# Substitutions in a minibinder against a peptide ABC transporter substrate-binding protein

The surface covered by the binder consisted of β-strands bearing mostly hydrophobic side chains, bordered by a loop rich in small polar residues and prolines. It belonged to a peptide ABC transporter substrate-binding protein from Cyanobacteriota, and the sequence used may represent a single domain. All structures and changes in binding described here were predicted, not measured.

Target sequence: MAQEFVSVSTDAPLPSVASQMQPPAPPNRECLKHILIGSPQVVRSTIHNLHVRGYAEVTAWSPLQPTTNPGEVMSVLLRYVVRE

Starting binder, 71 residues: SSSELKFVKGIAQIIKHHGMDEEDAKDFIAELLGPYLNEEILEELKEEAEKDPSLKDFYELAKEVYEELQQ

Here is the predicted structure of the unmutated complex.
């Protein structure tokens, strides 16, 4: 119940840091694609295990989609890694 | 086939979920859908995009990838 309070939505977190500095040069970024393929049970279990380990939020993975193999699904997580 | 079309449409949902830009989406389509793209699948996808506007951009990208693979 208490968690349903609407927070004040104003200006302090974003504009004060980003807008005071000149924009940094765009970072070199690379996309790491994580693809899970398997039964729905195994894919869901793996997603939850990675969440427990602090690797990624469950909702960051795509919804489960069928493959061309019966009983098999796919889910994808993208992570952009900055290299310098 | 019906299973192939479902897989192709599933790729569209993955692209939408991650908000991939055009370059990343085309790379993803080429890598995962290249073997499945043909004129029959594209015609079926075009018909689906006429019924579901959220598939329109995906259809155009898939068509571009297919045409590029033919070169």
């Amino acid at each position: 119940m208490a968690q349903e309070f609407v927070s004040v939505s104003t200006d302090a977190p974003l504009p004060s840091v980003a807008s005071q500095m000149q924009p940094p040069a765009p970072p070199n970024r690379e996309c790491l694609k994580h693809i899970l393929i398997g039964s729905p049970q195994v894919v869901r279990s793996t997603i939850h295990n990675l969440h427990v380990r602090g690797y990624a939020e469950v909702t960051a993975w795509s919804p489960l989609q069928p493959t061309t193999n019966p009983g098999e699904v796919m889910s994808v997580l993208l992570r952009y890694v900055v290299r310098e | 086939s019906s299973s192939e079309l479902k897989f192709v449409k599933g790729i569209a949902q993955i692209i939408k979920h991650h908000g991939m830009d055009e370059e990343d989406a085309k790379d993803f389509i080429a890598e995962l859908l290249g073997p499945y793209l043909n004129e029959e699948i594209l015609e079926e996808l075009k018909e689906e995009a006429e019924k579901d506007p959220s598939l329109k951009d995906f259809y155009e990208l898939a068509k571009e990838v297919y045409e590029e693979l033919q070169q």

The binder's first helix lay along the target loop from Trp61 to Thr68. Its second helix and the connecting loop covered the target's strand residues Lys33, Ile35, Val76, Leu78 and Tyr80. Every substitution was made in the binder, and each variant was compared with its parent, the best design at that point.

## Glu31→Arg

Glu31→Arg, in the second helix, was computed to be strongly unfavorable. The glutamate had formed a salt bridge with target Lys33, whereas the arginine found no lasting partner. Placing a positive charge near that lysine probably turned attraction into repulsion. The parent was kept.

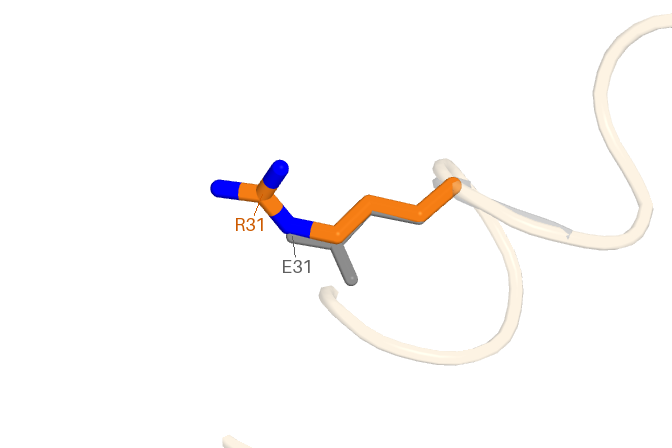
Glu31→Arg, with the old binder laid onto the new pose, the old side chain gray and the new one orange; target residues, blue in other close-ups, were too distant to draw. Only one of the repeated predictions is pictured each time, with dashes for its possible hydrogen bonds; the text goes by what most predictions agree on, which may be fewer bonds.

## His17→Asp

With His17→Asp in the first helix, the variant ranked far worse and was dropped. The histidine had hydrogen-bonded to the backbone of target Ala60 and Trp61 while resting against Trp61, Ser62 and Pro63. Aspartate only grazed Pro63, and was probably too short and too poorly suited to donating hydrogen bonds to replace the ring.

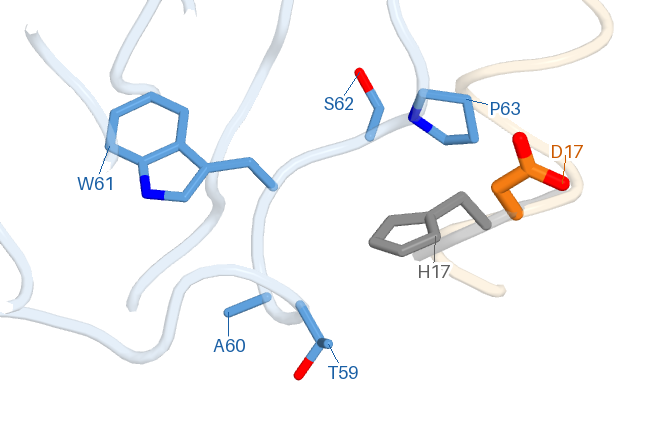
His17→Asp beside target residues Thr59 to Pro63.

## Tyr36→Ile

The predicted effect of Tyr36→Ile, in the second helix, was negligible, and the parent stayed. Tyrosine had leaned on target Thr68, while isoleucine made no consistent contact, suggesting that this interaction contributed little.

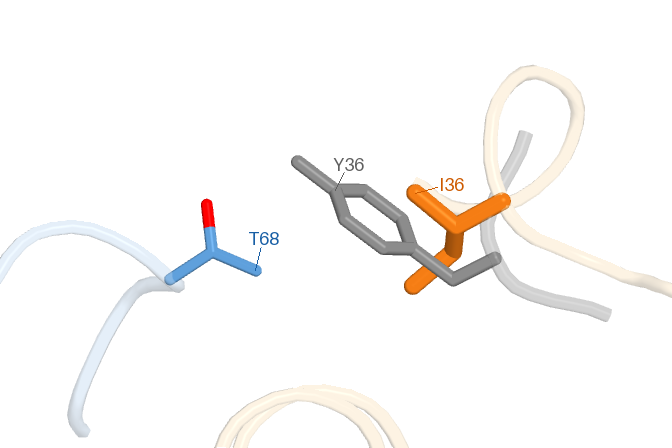
Tyr36→Ile with target Thr68.

## Phe7→Trp, Gln13→Met and Glu31→Gln

Together, Phe7→Trp, Gln13→Met and Glu31→Gln were predicted to diminish binding greatly, and none was retained. In the first helix, tryptophan met the same target residues as phenylalanine (Thr67, Thr68 and Met74), and methionine preserved the contact with target Gln65. Gln31 gave up the salt bridge and only brushed target Lys33. These modest contact changes did not explain so large a loss or single out one substitution.

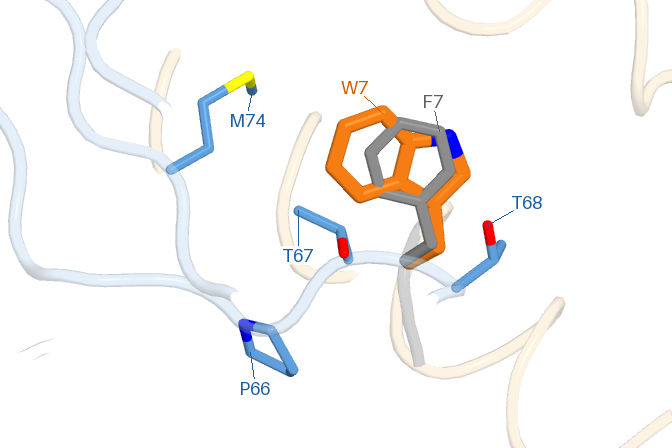
Phe7→Trp with target Pro66, Thr67, Thr68 and Met74.

## Glu4→Gln, His18→Asn and Asp21→Glu

The variant carrying Glu4→Gln, His18→Asn and Asp21→Glu ranked far worse and was discarded. Binder His18, late in the first helix, had hydrogen-bonded to the backbone of target Val76 and lain against Leu77 and Leu78. Asparagine kept only the Leu78 contact. Binder positions 4 and 21 had at most glancing contacts before and after, so position 18 was the likeliest cause, although it was not isolated.

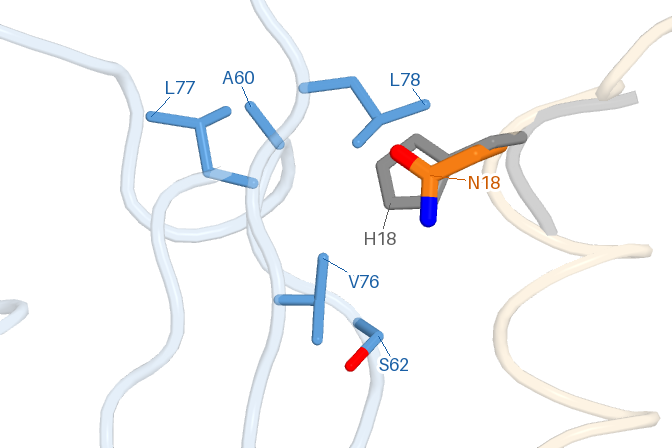
His18→Asn with target Ser62, Val76, Leu77 and Leu78, the old binder superposed on the new pose.

## His18→Met

On its own, His18→Met was expected to reduce affinity, so histidine remained. Methionine touched target Ser62, Leu77 and Leu78 but lacked the hydrogen bond to Val76. The binder also shifted: its Gln13 left target Gln65, and its His17 lost the bonds to the backbone of target Ala60 and Trp61. The His18 hydrogen bond therefore seemed to help position the first helix.

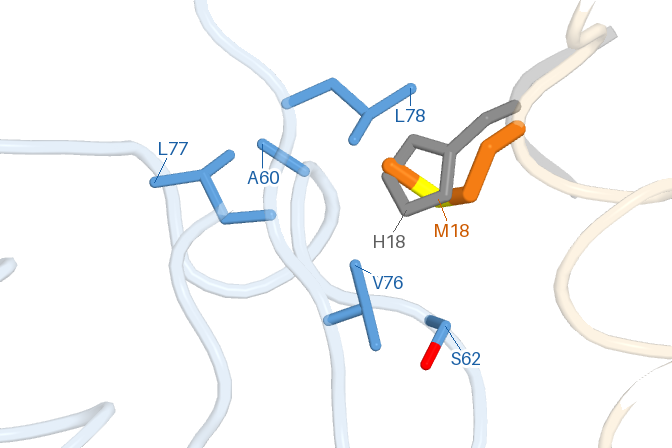
His18→Met among target Ala60, Ser62, Val76, Leu77 and Leu78.

## Gly10→His, His17→Leu and Asp21→Glu

Combining Gly10→His, His17→Leu and Asp21→Glu had a strongly negative predicted effect, and the parent stood. The binder could not be placed reliably, leaving the new contacts unknown. Leucine's side chain could not have supplied the hydrogen bonds of His17, and a histidine replacing Gly10 may have crowded nearby target Gln65. Neither explanation was tested separately.

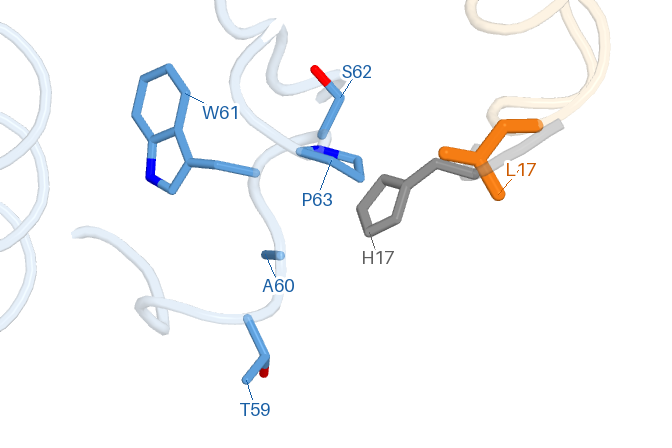
His17→Leu with target residues Thr59 to Pro63.

## Glu31→Gln

Made alone, Glu31→Gln ranked level with the parent and was not adopted. A hydrogen bond to target Lys33 replaced the salt bridge. A neutral polar side chain apparently sufficed, which suggested that the earlier arginine had suffered from its positive charge or bulk. It also meant that Glu31→Gln by itself did not account for the loss seen alongside Phe7→Trp and Gln13→Met.

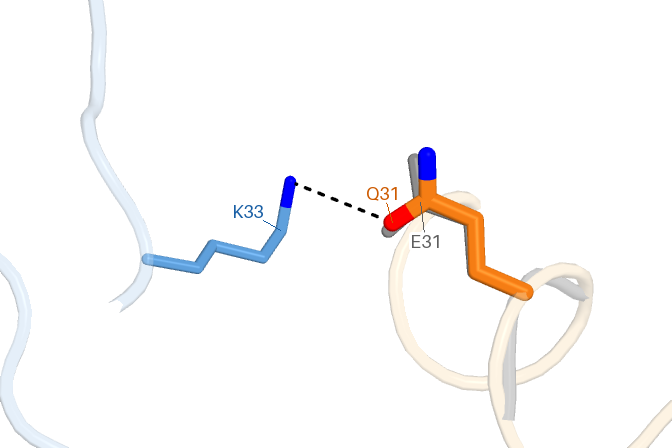
Glu31→Gln and target Lys33, with the old binder overlaid on the new pose.

## Phe7→Leu

Phe7→Leu was computed to be unfavorable and was set aside. The phenyl ring had spanned target Thr67, Thr68 and Met74, whereas leucine reached only Thr68. The shorter, branched side chain probably covered too little of this patch between loop and strand.

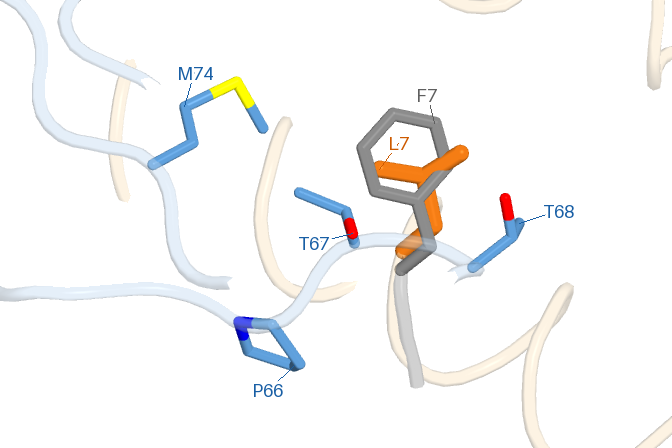
Phe7→Leu near target Pro66, Thr67, Thr68 and Met74.

## Phe7→Met, Asp24→Glu and Glu67→Arg

The combination of Phe7→Met, Asp24→Glu and Glu67→Arg was predicted to boost binding, and this variant became the parent. The flexible methionine lay against target Thr67 and Thr68, though it lacked the Met74 contact in this model. In the second helix, Glu24 kept the hydrogen bond that aspartate had made to target Tyr80. Binder position 67, in the fourth helix, had no stable target contact with either side chain. The contacts did not explain the gain, and no single substitution could be credited.

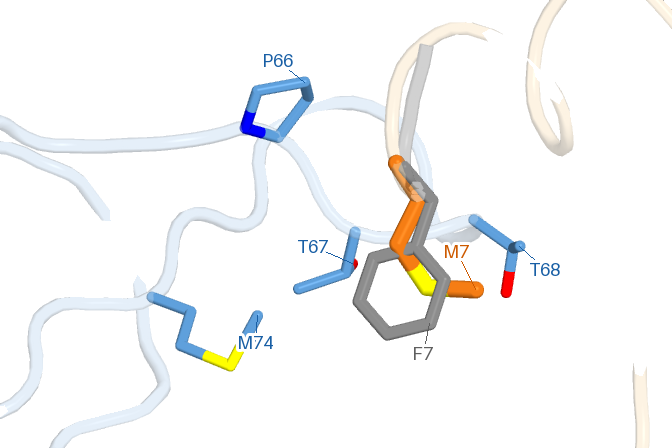
Phe7→Met beside target Pro66, Thr67, Thr68 and Met74.

## His17→Tyr

His17→Tyr was expected to enhance affinity and was carried forward into the new parent. Tyrosine stayed against target Ser62 and Pro63, but hydrogen-bonded to the backbone of Thr59 instead of Ala60 and Trp61. Packing against target Trp61 was lost, as was the contact between binder His18 and target Leu77. The longer aromatic side chain may have fitted better because it could lie on the loop while reaching the backbone beyond it.

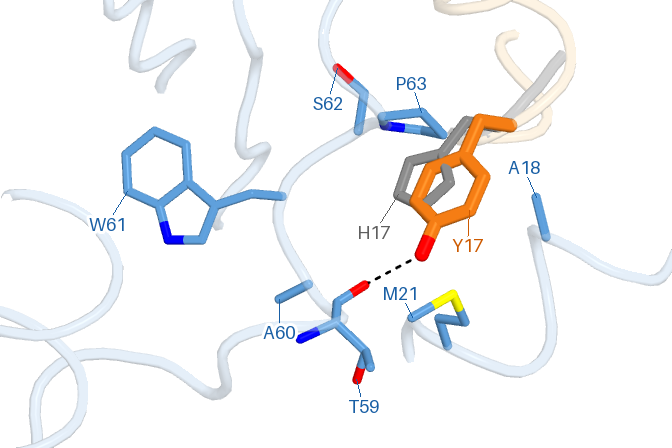
His17→Tyr with target Ala18, Met21 and Thr59 to Pro63, the old binder laid onto the new pose.

## Ile14→Ser, Tyr17→Val and Glu24→Leu

With Ile14→Ser, Tyr17→Val and Glu24→Leu, the variant ranked far worse and was rejected. No trustworthy arrangement of the complex emerged. In the parent, binder Ile14 had sat among target Ser62, Gln65, Met74 and Val76, and serine offered much less nonpolar surface. Valine and leucine lacked the groups that had bonded to target Thr59 and Tyr80, respectively. Any of these losses could have contributed.

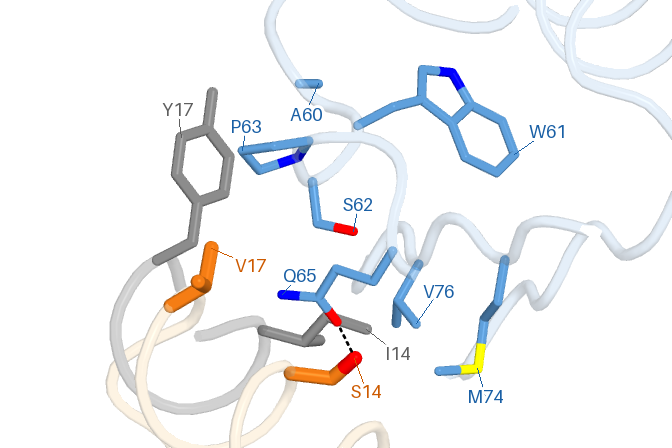
Ile14→Ser and Tyr17→Val with target Ser62, Pro63, Gln65, Met74 and Val76.

## Met20→Lys

The predicted effect of Met20→Lys, in the loop after the first helix, was strongly negative, and methionine was kept. Lysine preserved the contact with target Leu78 and added a hydrogen bond to Tyr80, while binder Glu31 regained a salt bridge with target Lys33. These added contacts did not account for the result. One possibility was the cost of partly burying a charge beside a hydrophobic residue.

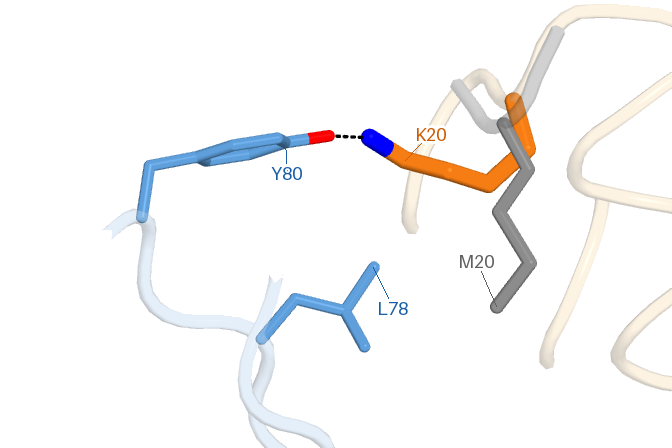
Met20→Lys with target Leu78 and Tyr80.

## Glu31→Gln in the Tyr17 parent

Repeated in this background, Glu31→Gln was computed to be about neutral, leaving the parent unchanged. Here the glutamate had no persistent target contact, and glutamine formed a hydrogen bond to target Lys33. That bond seemed to add little, perhaps because water could satisfy the same groups.

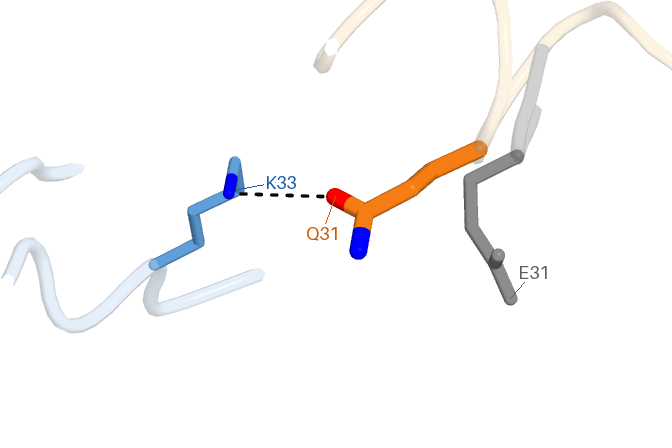
Glu31→Gln beside target Lys33.

## Met7→Ala

Met7→Ala was predicted to diminish binding and was not kept. In this parent, methionine touched target Met74 as well as Thr67 and Thr68, but alanine reached only the threonines. Binder Ile11 also lost its contact with Met74, although binder Leu32 gained one. As with leucine, reduced reach at position 7 was a plausible cause.

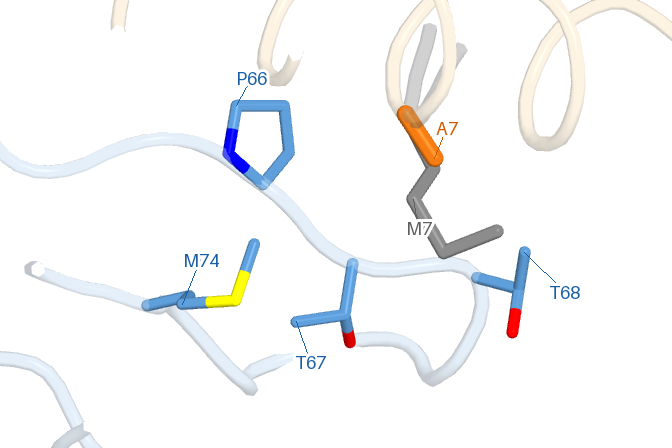
Met7→Ala with target Pro66, Thr67, Thr68 and Met74.

## Ser3→Arg

Ser3→Arg, near the start of the first helix, left the ranking essentially unchanged, and serine remained. It had only skimmed target Thr67 and Thr68, whereas arginine lay against Thr68 and Pro70. Extra contact at this edge of the site brought no clear predicted benefit.

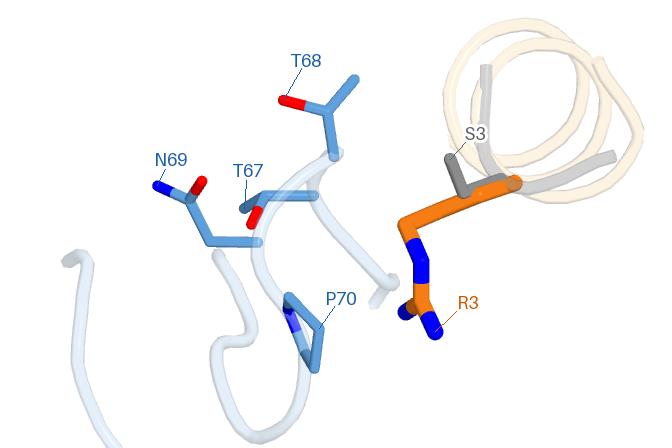
Ser3→Arg with target residues Thr67 to Pro70.

## Glu4→Thr, Ile14→Asn and Tyr36→Gln

Glu4→Thr, Ile14→Asn and Tyr36→Gln were together expected to reduce affinity sharply, so the parent was retained. Asn14 hydrogen-bonded to target Ser62 and still touched Val76, but lost Gln65 and Met74. Binder Ile11 also left target Met74, while binder His18 recovered its contact with target Leu77. Thr4, like the glutamate before it, scarcely reached target Thr68, and Gln36 kept only a trace of the tyrosine's contact there. Since removing Tyr36 had been tolerated earlier, a polar side chain at the central position 14 was the most plausible cause, though it was not isolated.

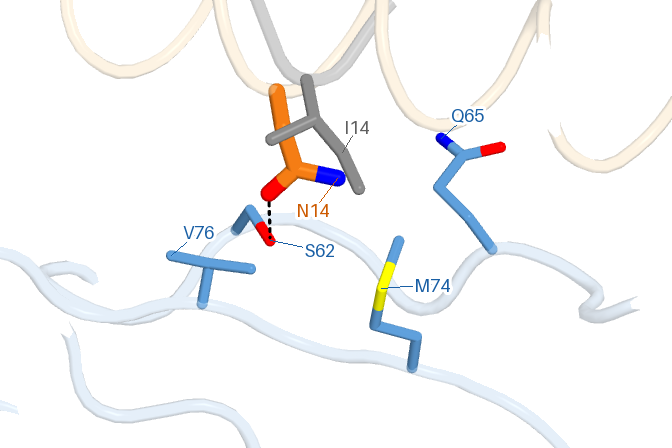
Ile14→Asn among target Ser62, Gln65, Met74 and Val76.

## Phe7→Met, His17→Tyr, Asp24→Glu and Glu67→Arg combined

The best design overall carried Phe7→Met, His17→Tyr, Asp24→Glu and Glu67→Arg. It ranked far better than the starting binder, and its interface was predicted with confidence.

Final binder: SSSELKMVKGIAQIIKYHGMDEEEAKDFIAELLGPYLNEEILEELKEEAEKDPSLKDFYELAKEVYRELQQ

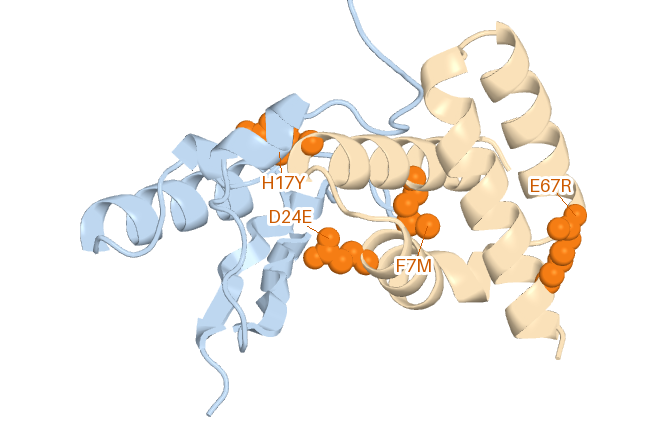
The whole final complex, with the target pale blue, the binder pale orange and the side chains that differ from the start as orange spheres.

The predictions favored a binder with a hydrophobic center flanked by hydrogen bonds to the target backbone. Binder Ile11 and Ile14 covered target Met74, Ile14 and Phe28 covered target Val76, Leu32 met target Ile35, and Met20 met target Leu78. Of these binder residues, only Met20 was changed alone. At binder position 17, a hydrogen-bonding aromatic ring was preferred, with tyrosine ahead of histidine. Position 18 did best with histidine bonded to the backbone of target Val76, and position 7 with methionine or phenylalanine reaching across the target's Thr67 and Thr68. Either acidic residue at position 24 could bond to target Tyr80.

Binder positions 3 and 36 tolerated the single changes tried, and position 31 accepted glutamate or glutamine. The predictions disfavored positive charge at positions 20 and 31, shorter side chains at 7 and 17, and loss of the hydrogen bond at 18. Polar residues at 14 also appeared to be poor choices, although that evidence came only from combined substitutions.